# Tuning an antibody Fv against a DUF1659 protein

The target was a DUF1659 domain-containing protein from Candidatus Epulonipiscium sp. The site ran along a helix, through the following loop and into a strand. Every structure and binding outcome here came from computation rather than experiment.

Target: MALVTNVTGTKLNLKFQDGDKSISKTYGNIKADATDQNIYDVAKNIASLSEKAVESVKKIVETELAEV

Starting Fv: VH: EVQLVESGGGLVQPGGSLRLSCAASGFSISSYNMHWVRQAPGKGLEWVGWIGAKLGFTDYADSVKGRFTISADTSKNTAYLQMNSLRAEDTAVYYCARGLRKGAYWGQGTLVTVSS VL: DIQMTQSPSSLSASVGDRVTITCRASQDISKLLAWYQQKPGKAPKLLIYSADSLQSGVPSRFSGSGSGTDFTLTISSLQPEDFATYYCQQLYSYPFTFGQGTKVEIK

Here is the predicted structure of the unmutated complex.
């Protein structure tokens, strides 16, 4: 019995400063073969269009576990 | 009241260095993207670069990349433009701005003259 | 880099005239375009953001239109205080480039 892990989705999460609070936005449709540098460059481009400064950048990877 | 005050401009020789300051009041510099824009005498506006002070995001126009560095000191609520290897074409009034889209705020500018 | 081309480079007009300034982007920038007014010795002042949204405190005689690559700033009835240089700026991606400017002069 063997388990395999299949990536089923990749998303980008940006957290923005909004006064004393923060607002989080998640962006989907990230290609599975995008490098971490590619994803960070996309995040920087999105951040540059905002008035508010970005507090954090996160990559979210969804995986499916299955038996073979 | 939101205010931005640039300082540190002056006369400098080619190849020299100069650091500009953008002192902010009425808001926290850590909460907003900050931009530098310059205007050569009698010429149009040129975007120089930006900083997101929380994560230290920076980017620059190709004309200054590798020579200019934008930084921020949140304890002093001040953004900086470090200019190295200055050239005659860097002669301009330098503005700092909070944001560029809606609600943009600009300082009055500081003149940098690069001349022998 | 995205090139921004303004037309005309200068124009002469009389008070009360309708003035139209155009700006063309070298690629599709959606509606991510701003218009600024600048008077000699002063910092630029934001007039229009997102191609067609009027900034607070700006007179309603100023309007913007366009999407994609072609954009227009219109002053419906030119006033004495409107003699200035006008710039467009793309805000689609860095470097956030400006047009070369349009100087509006008294006729």
């Amino acid at each position: 019995m063997a388990l395999v892990t299949n990536v089923t989705g990749t998303k980008l999460n940006l957290k923005f400063q909004d006064g004393d609070k923060s607002i989080s936005k998640t962006y989907g449709n990230i290609k599975a073969d995008a490098t971490d540098q590619n994803i960070y460059d996309v995040a920087k481009n999105i951040a540059s269009l905002s008035e508010k400064a970005v507090e954090s950048v996160k990559k979210i990877v969804e995986t499916e576990l299955a038996e073979v | 009241e939101v205010q931005l005050v640039e300082s540190g401009g002056g006369l400098v020789q080619p190849g020299g260095s100069l650091r500009l300051s953008c002192a902010a009041s009425g808001f926290s510099i850590s909460s907003y993207n900050m931009h530098w824009v310059r205007q050569a005498p009698g010429k149009g506006l040129e975007w120089v670069g930006w900083i997101g002070a929380k994560l230290g995001f920076t980017d620059y126009a190709d004309s200054v990349k590798g020579r200019f560095t934008i930084s921020a000191d949140t304890s002093k609520n001040t953004a900086y433009l470090q200019m190295n290897s200055l050239r005659a074409e860097d002669t301009a009034v330098y503005y700092c701005a909070r944001g560029l889209r809606k609600g943009a705020y600009w300082g009055q500018g500081t003149l940098v003259t690069v001349s022998s | 880099d995205i090139q921004m081309t303004q037309s005309p480079s200068s124009l002469s007009a009389s008070v009360g005239d309708r003035v139209t300034i155009t700006c063309r982007a070298s690629q599709d920038i959606s509606k991510l375009l701003a218009w600024y007014q600048q008077k000699p010795g002063k910092a630029p002042k934001l007039l229009i953001y997102s191609a067609d949204s009027l900034q607070s405190g700006v007179p309603s005689r100023f309007s913007g239109s366009g999407s994609g690559t072609d954009f227009t700033l219109t002053i419906s009835s030119l006033q004495p205080e409107d003699f200035a240089t006008y710039y467009c700026q793309q805000l689609y991606s860095y470097p956030f480039t400006f047009g070369q400017g349009t100087k509006v002069e008294i006729k």

HC and LC mark the binder's heavy and light chains, each numbered sequentially. Residues without a prefix belong to the target.

## The helix face around K44

Round 1 combined HC D59E, HC K102M, LC L91R and LC F96L. HC D59 had formed a salt bridge with K44, and LC F96 had rested against S48 and L49. HC K102 had only grazed E51, and LC L91 had grazed L49. Under these swaps, the interface was predicted to weaken. No reliable pose emerged, so the cause stayed open, and the starting Fv remained the template.

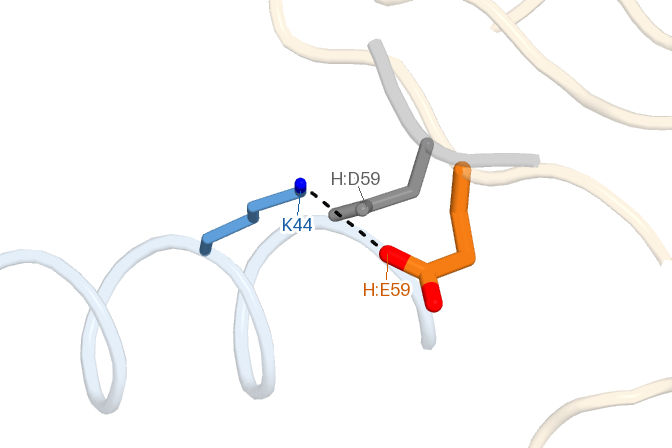
HC D59E beside K44, with the old side chain gray, the new one orange and target residues blue. Only one of the repeated predictions is pictured each time, with dashes for its possible hydrogen bonds; the discussion ignores those that don't recur across predictions.

Round 2 tried HC F57D and HC K102D. The phenylalanine had lain against Y40, K44, A47 and V57, while the lysine had skimmed E51. With both aspartates in place, the modelled Fv plausibly bound worse. Its placement was uncertain, but putting a small charged group on a largely nonpolar patch was a likely cost.

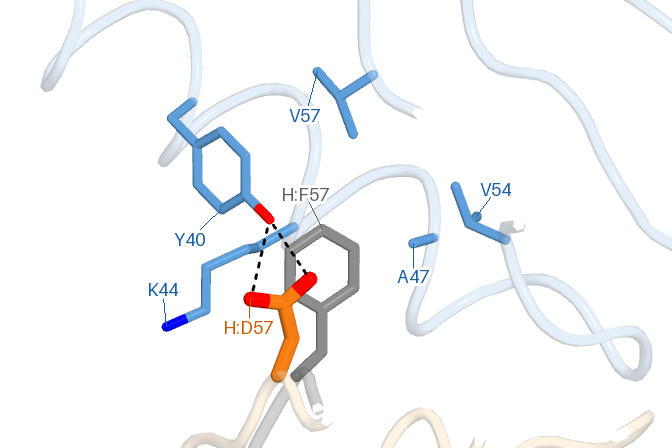
HC F57D with Y40, K44, A47, V54 and V57.

Round 3 paired HC D59Y, at the K44 salt bridge, with LC S93A, at a serine brushing N45 and L49. The way I saw it, the pair was a predicted loss for binding. There was no dependable pose, though a bulky neutral ring may have suited K44 less than an acid did.

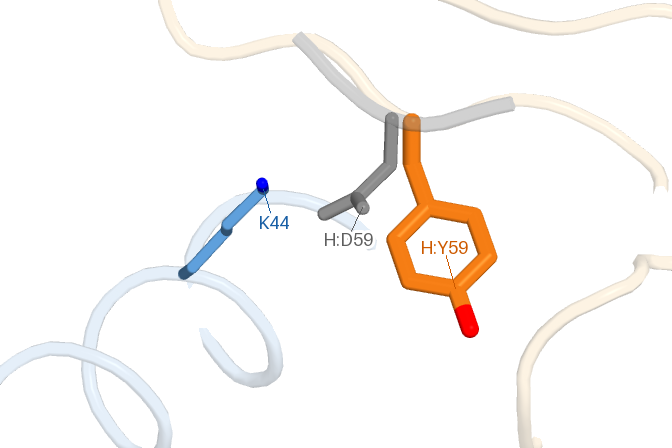
HC D59Y beside K44.

## HC CDR3 and the E51 loop

Round 4 introduced HC G103H and LC S93I. The glycine had made no steady contact, and the serine only marginal ones. Under these swaps, the predicted interface became stronger, and both entered the template.

HC H103 lay against E51 and hydrogen-bonded to it through both side chain and backbone, and the HC K102 backbone joined in. LC I93 merely brushed L49, which LC F96 no longer covered. The histidine, a possible donor to glutamate, looked the likelier contributor, although it was not tested alone.

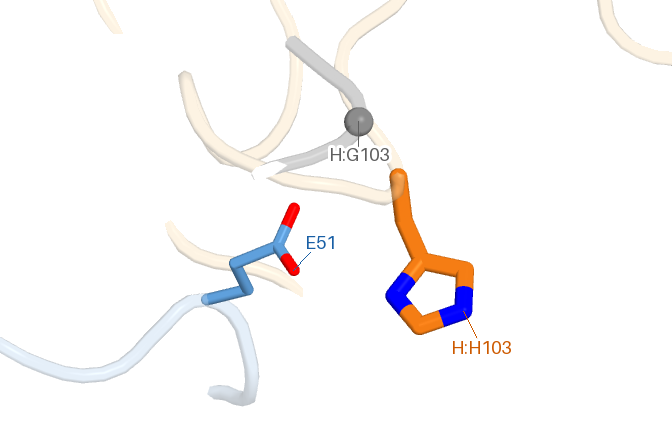
HC G103H beside E51.

Round 5 tested HC G99Y and LC L91Y, where the old residues had just reached E51 and L49, respectively. With these tyrosines in place, the Fv was expected to bind far worse. No convincing pose was found. Lightly contacting positions need not have spare room, and the rings may have crowded the loops.

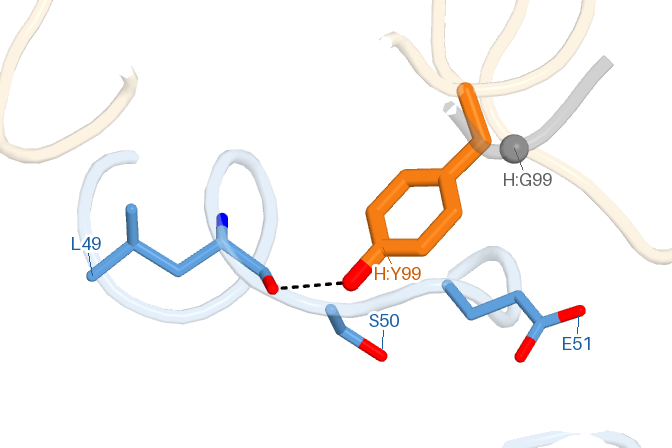
HC G99Y with L49, S50 and E51.

## HC CDR2 between helix and strand

Round 6 made HC K54R and HC T58L. The lysine had leaned on E55, and the threonine's backbone had hydrogen-bonded to K44. I read the prediction as a loss for binding.

HC R54 hydrogen-bonded to Q17 and met V54 and E55, while HC L58 kept the backbone bond. Other contacts appeared, including a salt bridge from HC R98 to E51, but HC R101 lost its hold on E51 and its bond to the L49 backbone. That loosening at the loop may have outweighed the gains.

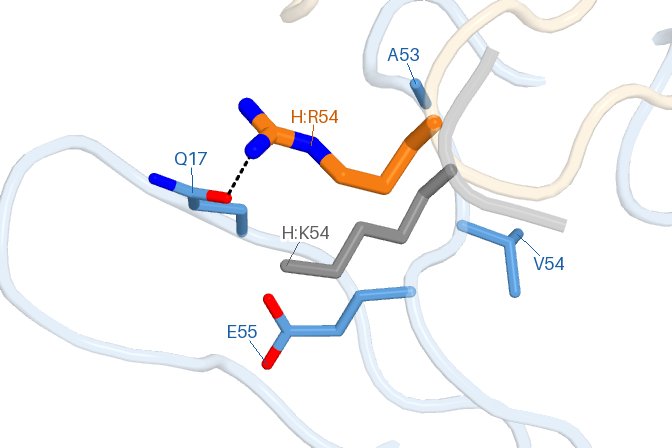
HC K54R with Q17, A53, V54 and E55.

Round 7 brought HC K54I, HC F57W, HC L100F and HC R101K. HC K54 had touched E55, and HC F57 the patch around Y40. HC L100 had grazed E51, while HC R101 had hydrogen-bonded to L49 and E51. Under this set, the computed interface grew stronger, and all four swaps were carried forward.

HC W57 hydrogen-bonded to Y40 and extended the packing to A43 and V54, as suits a larger ring with an NH donor. HC I54 met Q17 and E55, HC K101 kept the arginine's hydrogen bonds, and HC F100 stayed peripheral. LC F96 regained L49, while HC L55 left S56. Tryptophan offered the clearest explanation, but its share could not be separated.

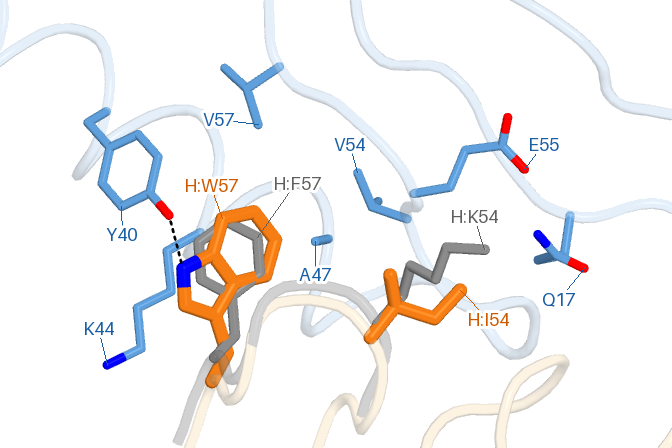
HC F57W and HC K54I with Q17, Y40, K44, A47, V54, E55 and V57.

## Where the helix meets the loop

Round 8 combined HC S31D, HC Y32F, HC R98E and HC K101R. HC S31 had paired backbones with A53, and HC Y32 had lain against E51 and K52. HC R98 had skimmed E51, and HC K101 had bonded to L49 and E51. With these changes, predicted binding was far worse. No trustworthy pose remained. The added acids may have been repelled near E51, whereas arginine at HC 101 had already worked in earlier templates.

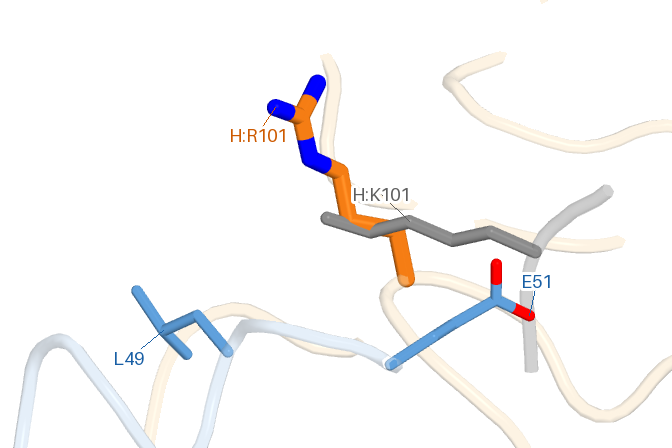
HC K101R with L49 and E51, the variant laid onto the earlier design's pose.

Round 9 tried LC I93S and LC Y94L. The isoleucine had brushed L49, and the tyrosine had hydrogen-bonded to N45 and rested on S48. As I saw it, this was a predicted gain for binding, and it became the template.

LC L94 kept the S48 contact without the N45 bond, the restored LC S93 stayed marginal, and LC F96 left S48. Meanwhile, the HC F100 backbone bonded to E51 and HC H103 reached K52. The local contacts did not explain the gain, though the Fv may have settled better against the loop.

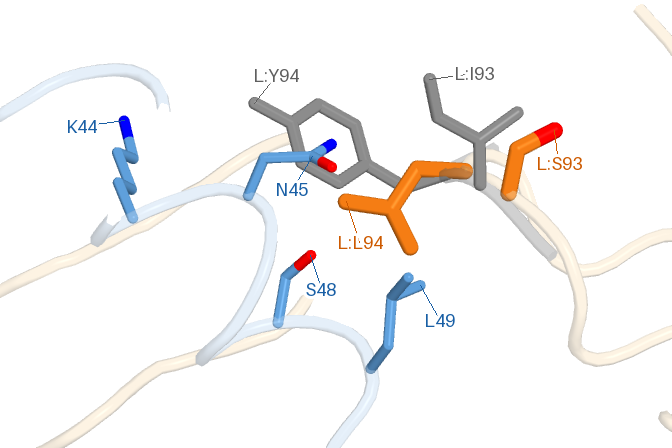
LC Y94L and LC I93S with K44, N45, S48 and L49.

## HC CDR1 along the target backbone

Round 10 made HC S31G, HC H35F, HC D59P and LC Y92R. HC S31 had bonded to Q17 and A53, and HC D59 had paired with K44. HC H35 had lightly touched S48, and LC Y92 had grazed L49. Under these swaps, the interface was predicted to become much weaker. The complex had no reliable arrangement. Glycine and proline could have disturbed the backbone as well as removing polar contacts.

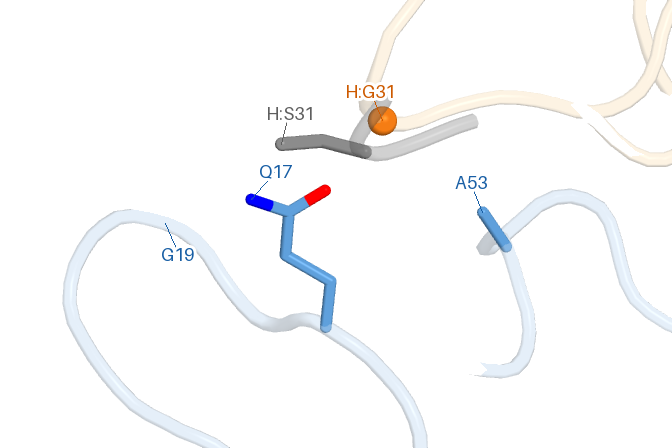
HC S31G with Q17, G19 and A53.

Round 11 paired HC S31T with HC N33V. Alongside the serine's bonds to Q17 and A53, the asparagine had bonded to the backbone of A47 and S50 and paired backbones with E51. With this pair in place, the modelled Fv plausibly bound worse.

The backbone pairings survived and HC V33 touched E51, but the side-chain hydrogen bonds vanished, as did the K44 salt bridge. Valine has no amide to offer the end of the helix, which probably contributed.

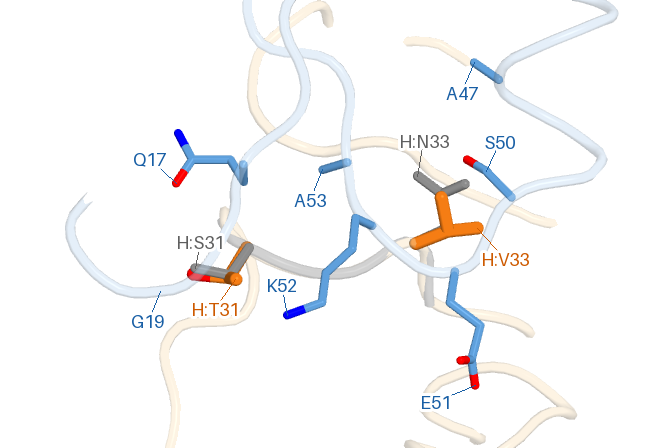
HC N33V and HC S31T with Q17, A47, S50, E51 and A53.

Round 12 tested HC Y32T and HC N33Q. The tyrosine had lain against K52, and the asparagine had held A47, S50 and E51. To my eye, the prediction showed a large loss for binding.

HC T32 bonded to the E51 backbone and HC Q33 to the K52 backbone, replacing the original contacts. Glutamine's extra carbon may have carried its amide out of position, while threonine offered K52 no ring.

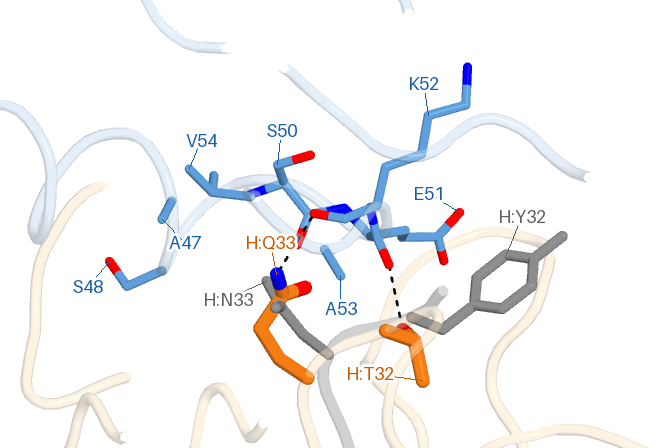
HC N33Q and HC Y32T with A47, S50, E51 and K52.

Round 13 used HC S31N and HC N33D, again changing the partners of Q17 and of the A47 and S50 backbone. Under these swaps, the computed interface weakened.

HC N31 touched Q17 without a hydrogen bond and stayed paired with A53. HC D33 kept only its backbone pairing with E51. Aspartate resembles asparagine in shape but normally cannot donate to backbone carbonyls, suggesting that this position needed a donor as well as the right length.

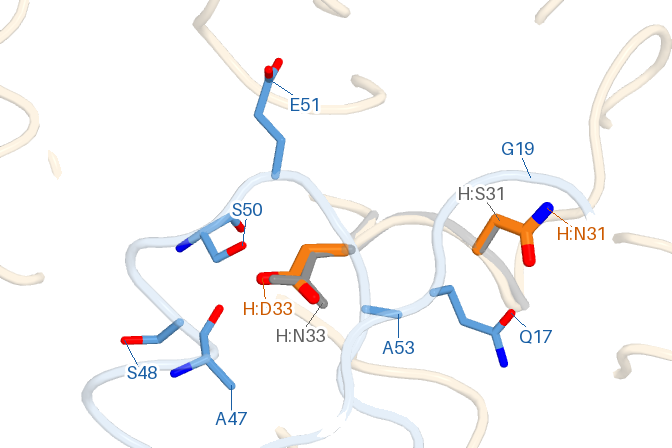
HC N33D and HC S31N with Q17, A47, S50, E51 and A53.

## The target lysines K44 and K52

Round 14 combined HC D59E, at the K44 salt bridge, with LC L91D, at a leucine that had scarcely reached L49. With both in place, the Fv was expected to bind about the same, and the template stayed unchanged.

HC E59 rested against K44 without a salt bridge, HC W50 lost its K44 contact, and LC D91 remained marginal. The exact geometry of that bridge therefore seemed dispensable here.

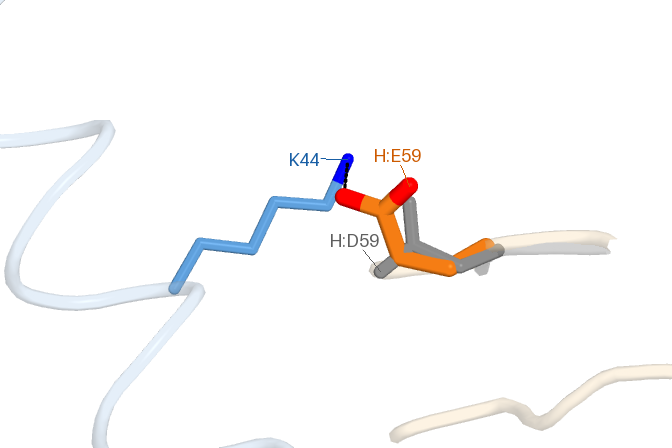
HC D59E next to K44.

Round 15 paired HC Y32K with HC D59E, changing the ring against K52 and the acid bridged to K44. The way I saw it, this was a large predicted loss for binding.

HC E59 kept the salt bridge, but HC K32 touched E51 instead of K52. Hydrogen bonds from HC S31 to Q17, HC T58 to K44 and HC F100 to E51 disappeared. Since HC D59E had been tolerated in round 14, I suspected the exchange of a ring for a positive charge beside K52.

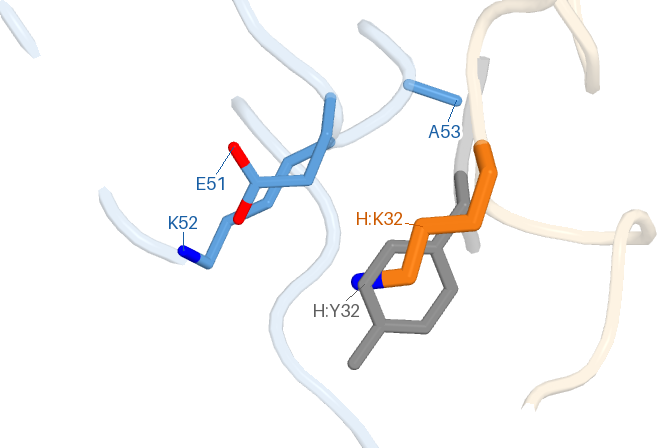
HC Y32K with E51, K52 and A53.

## The whole interface

The best design was the round 9 template, predicted to bind far better than the start. It carried HC K54I, HC F57W, HC L100F, HC R101K, HC G103H and LC Y94L.

Final Fv: VH: EVQLVESGGGLVQPGGSLRLSCAASGFSISSYNMHWVRQAPGKGLEWVGWIGAILGWTDYADSVKGRFTISADTSKNTAYLQMNSLRAEDTAVYYCARGFKKHAYWGQGTLVTVSS VL: DIQMTQSPSSLSASVGDRVTITCRASQDISKLLAWYQQKPGKAPKLLIYSADSLQSGVPSRFSGSGSGTDFTLTISSLQPEDFATYYCQQLYSLPFTFGQGTKVEIK

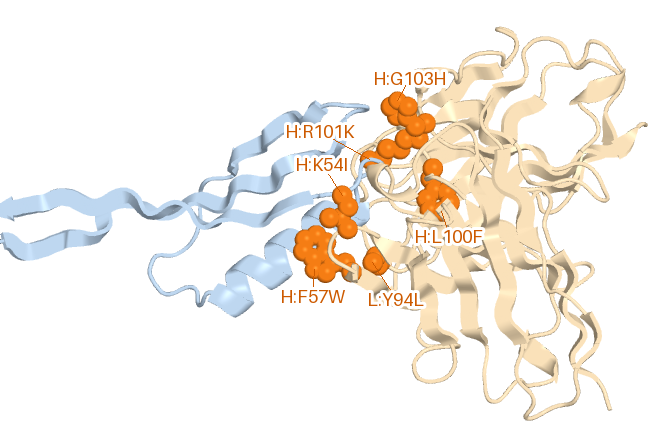
The final complex, with the target pale blue, the binder pale orange and side chains that differ from the start as orange spheres.

The predictions favored an interface led by the heavy chain. That meant a large aromatic at HC 57 between Y40 and V57, flanked by nonpolar HC W50, HC I54 and HC L55, with an acid at HC 59 near K44. At the loop, they favored asparagine's short donor side chain at HC 33, tyrosine at HC 32 against K52, and HC H103 together with the HC CDR3 backbone around E51. LC L94 and LC F96 added nonpolar contact with S48 and L49.

Because swaps always came in groups, the things to avoid remained inferences: charge at HC 57, bulk at HC 99, tyrosine or proline at HC 59, extra acids near E51, and replacing HC Y32 or HC N33.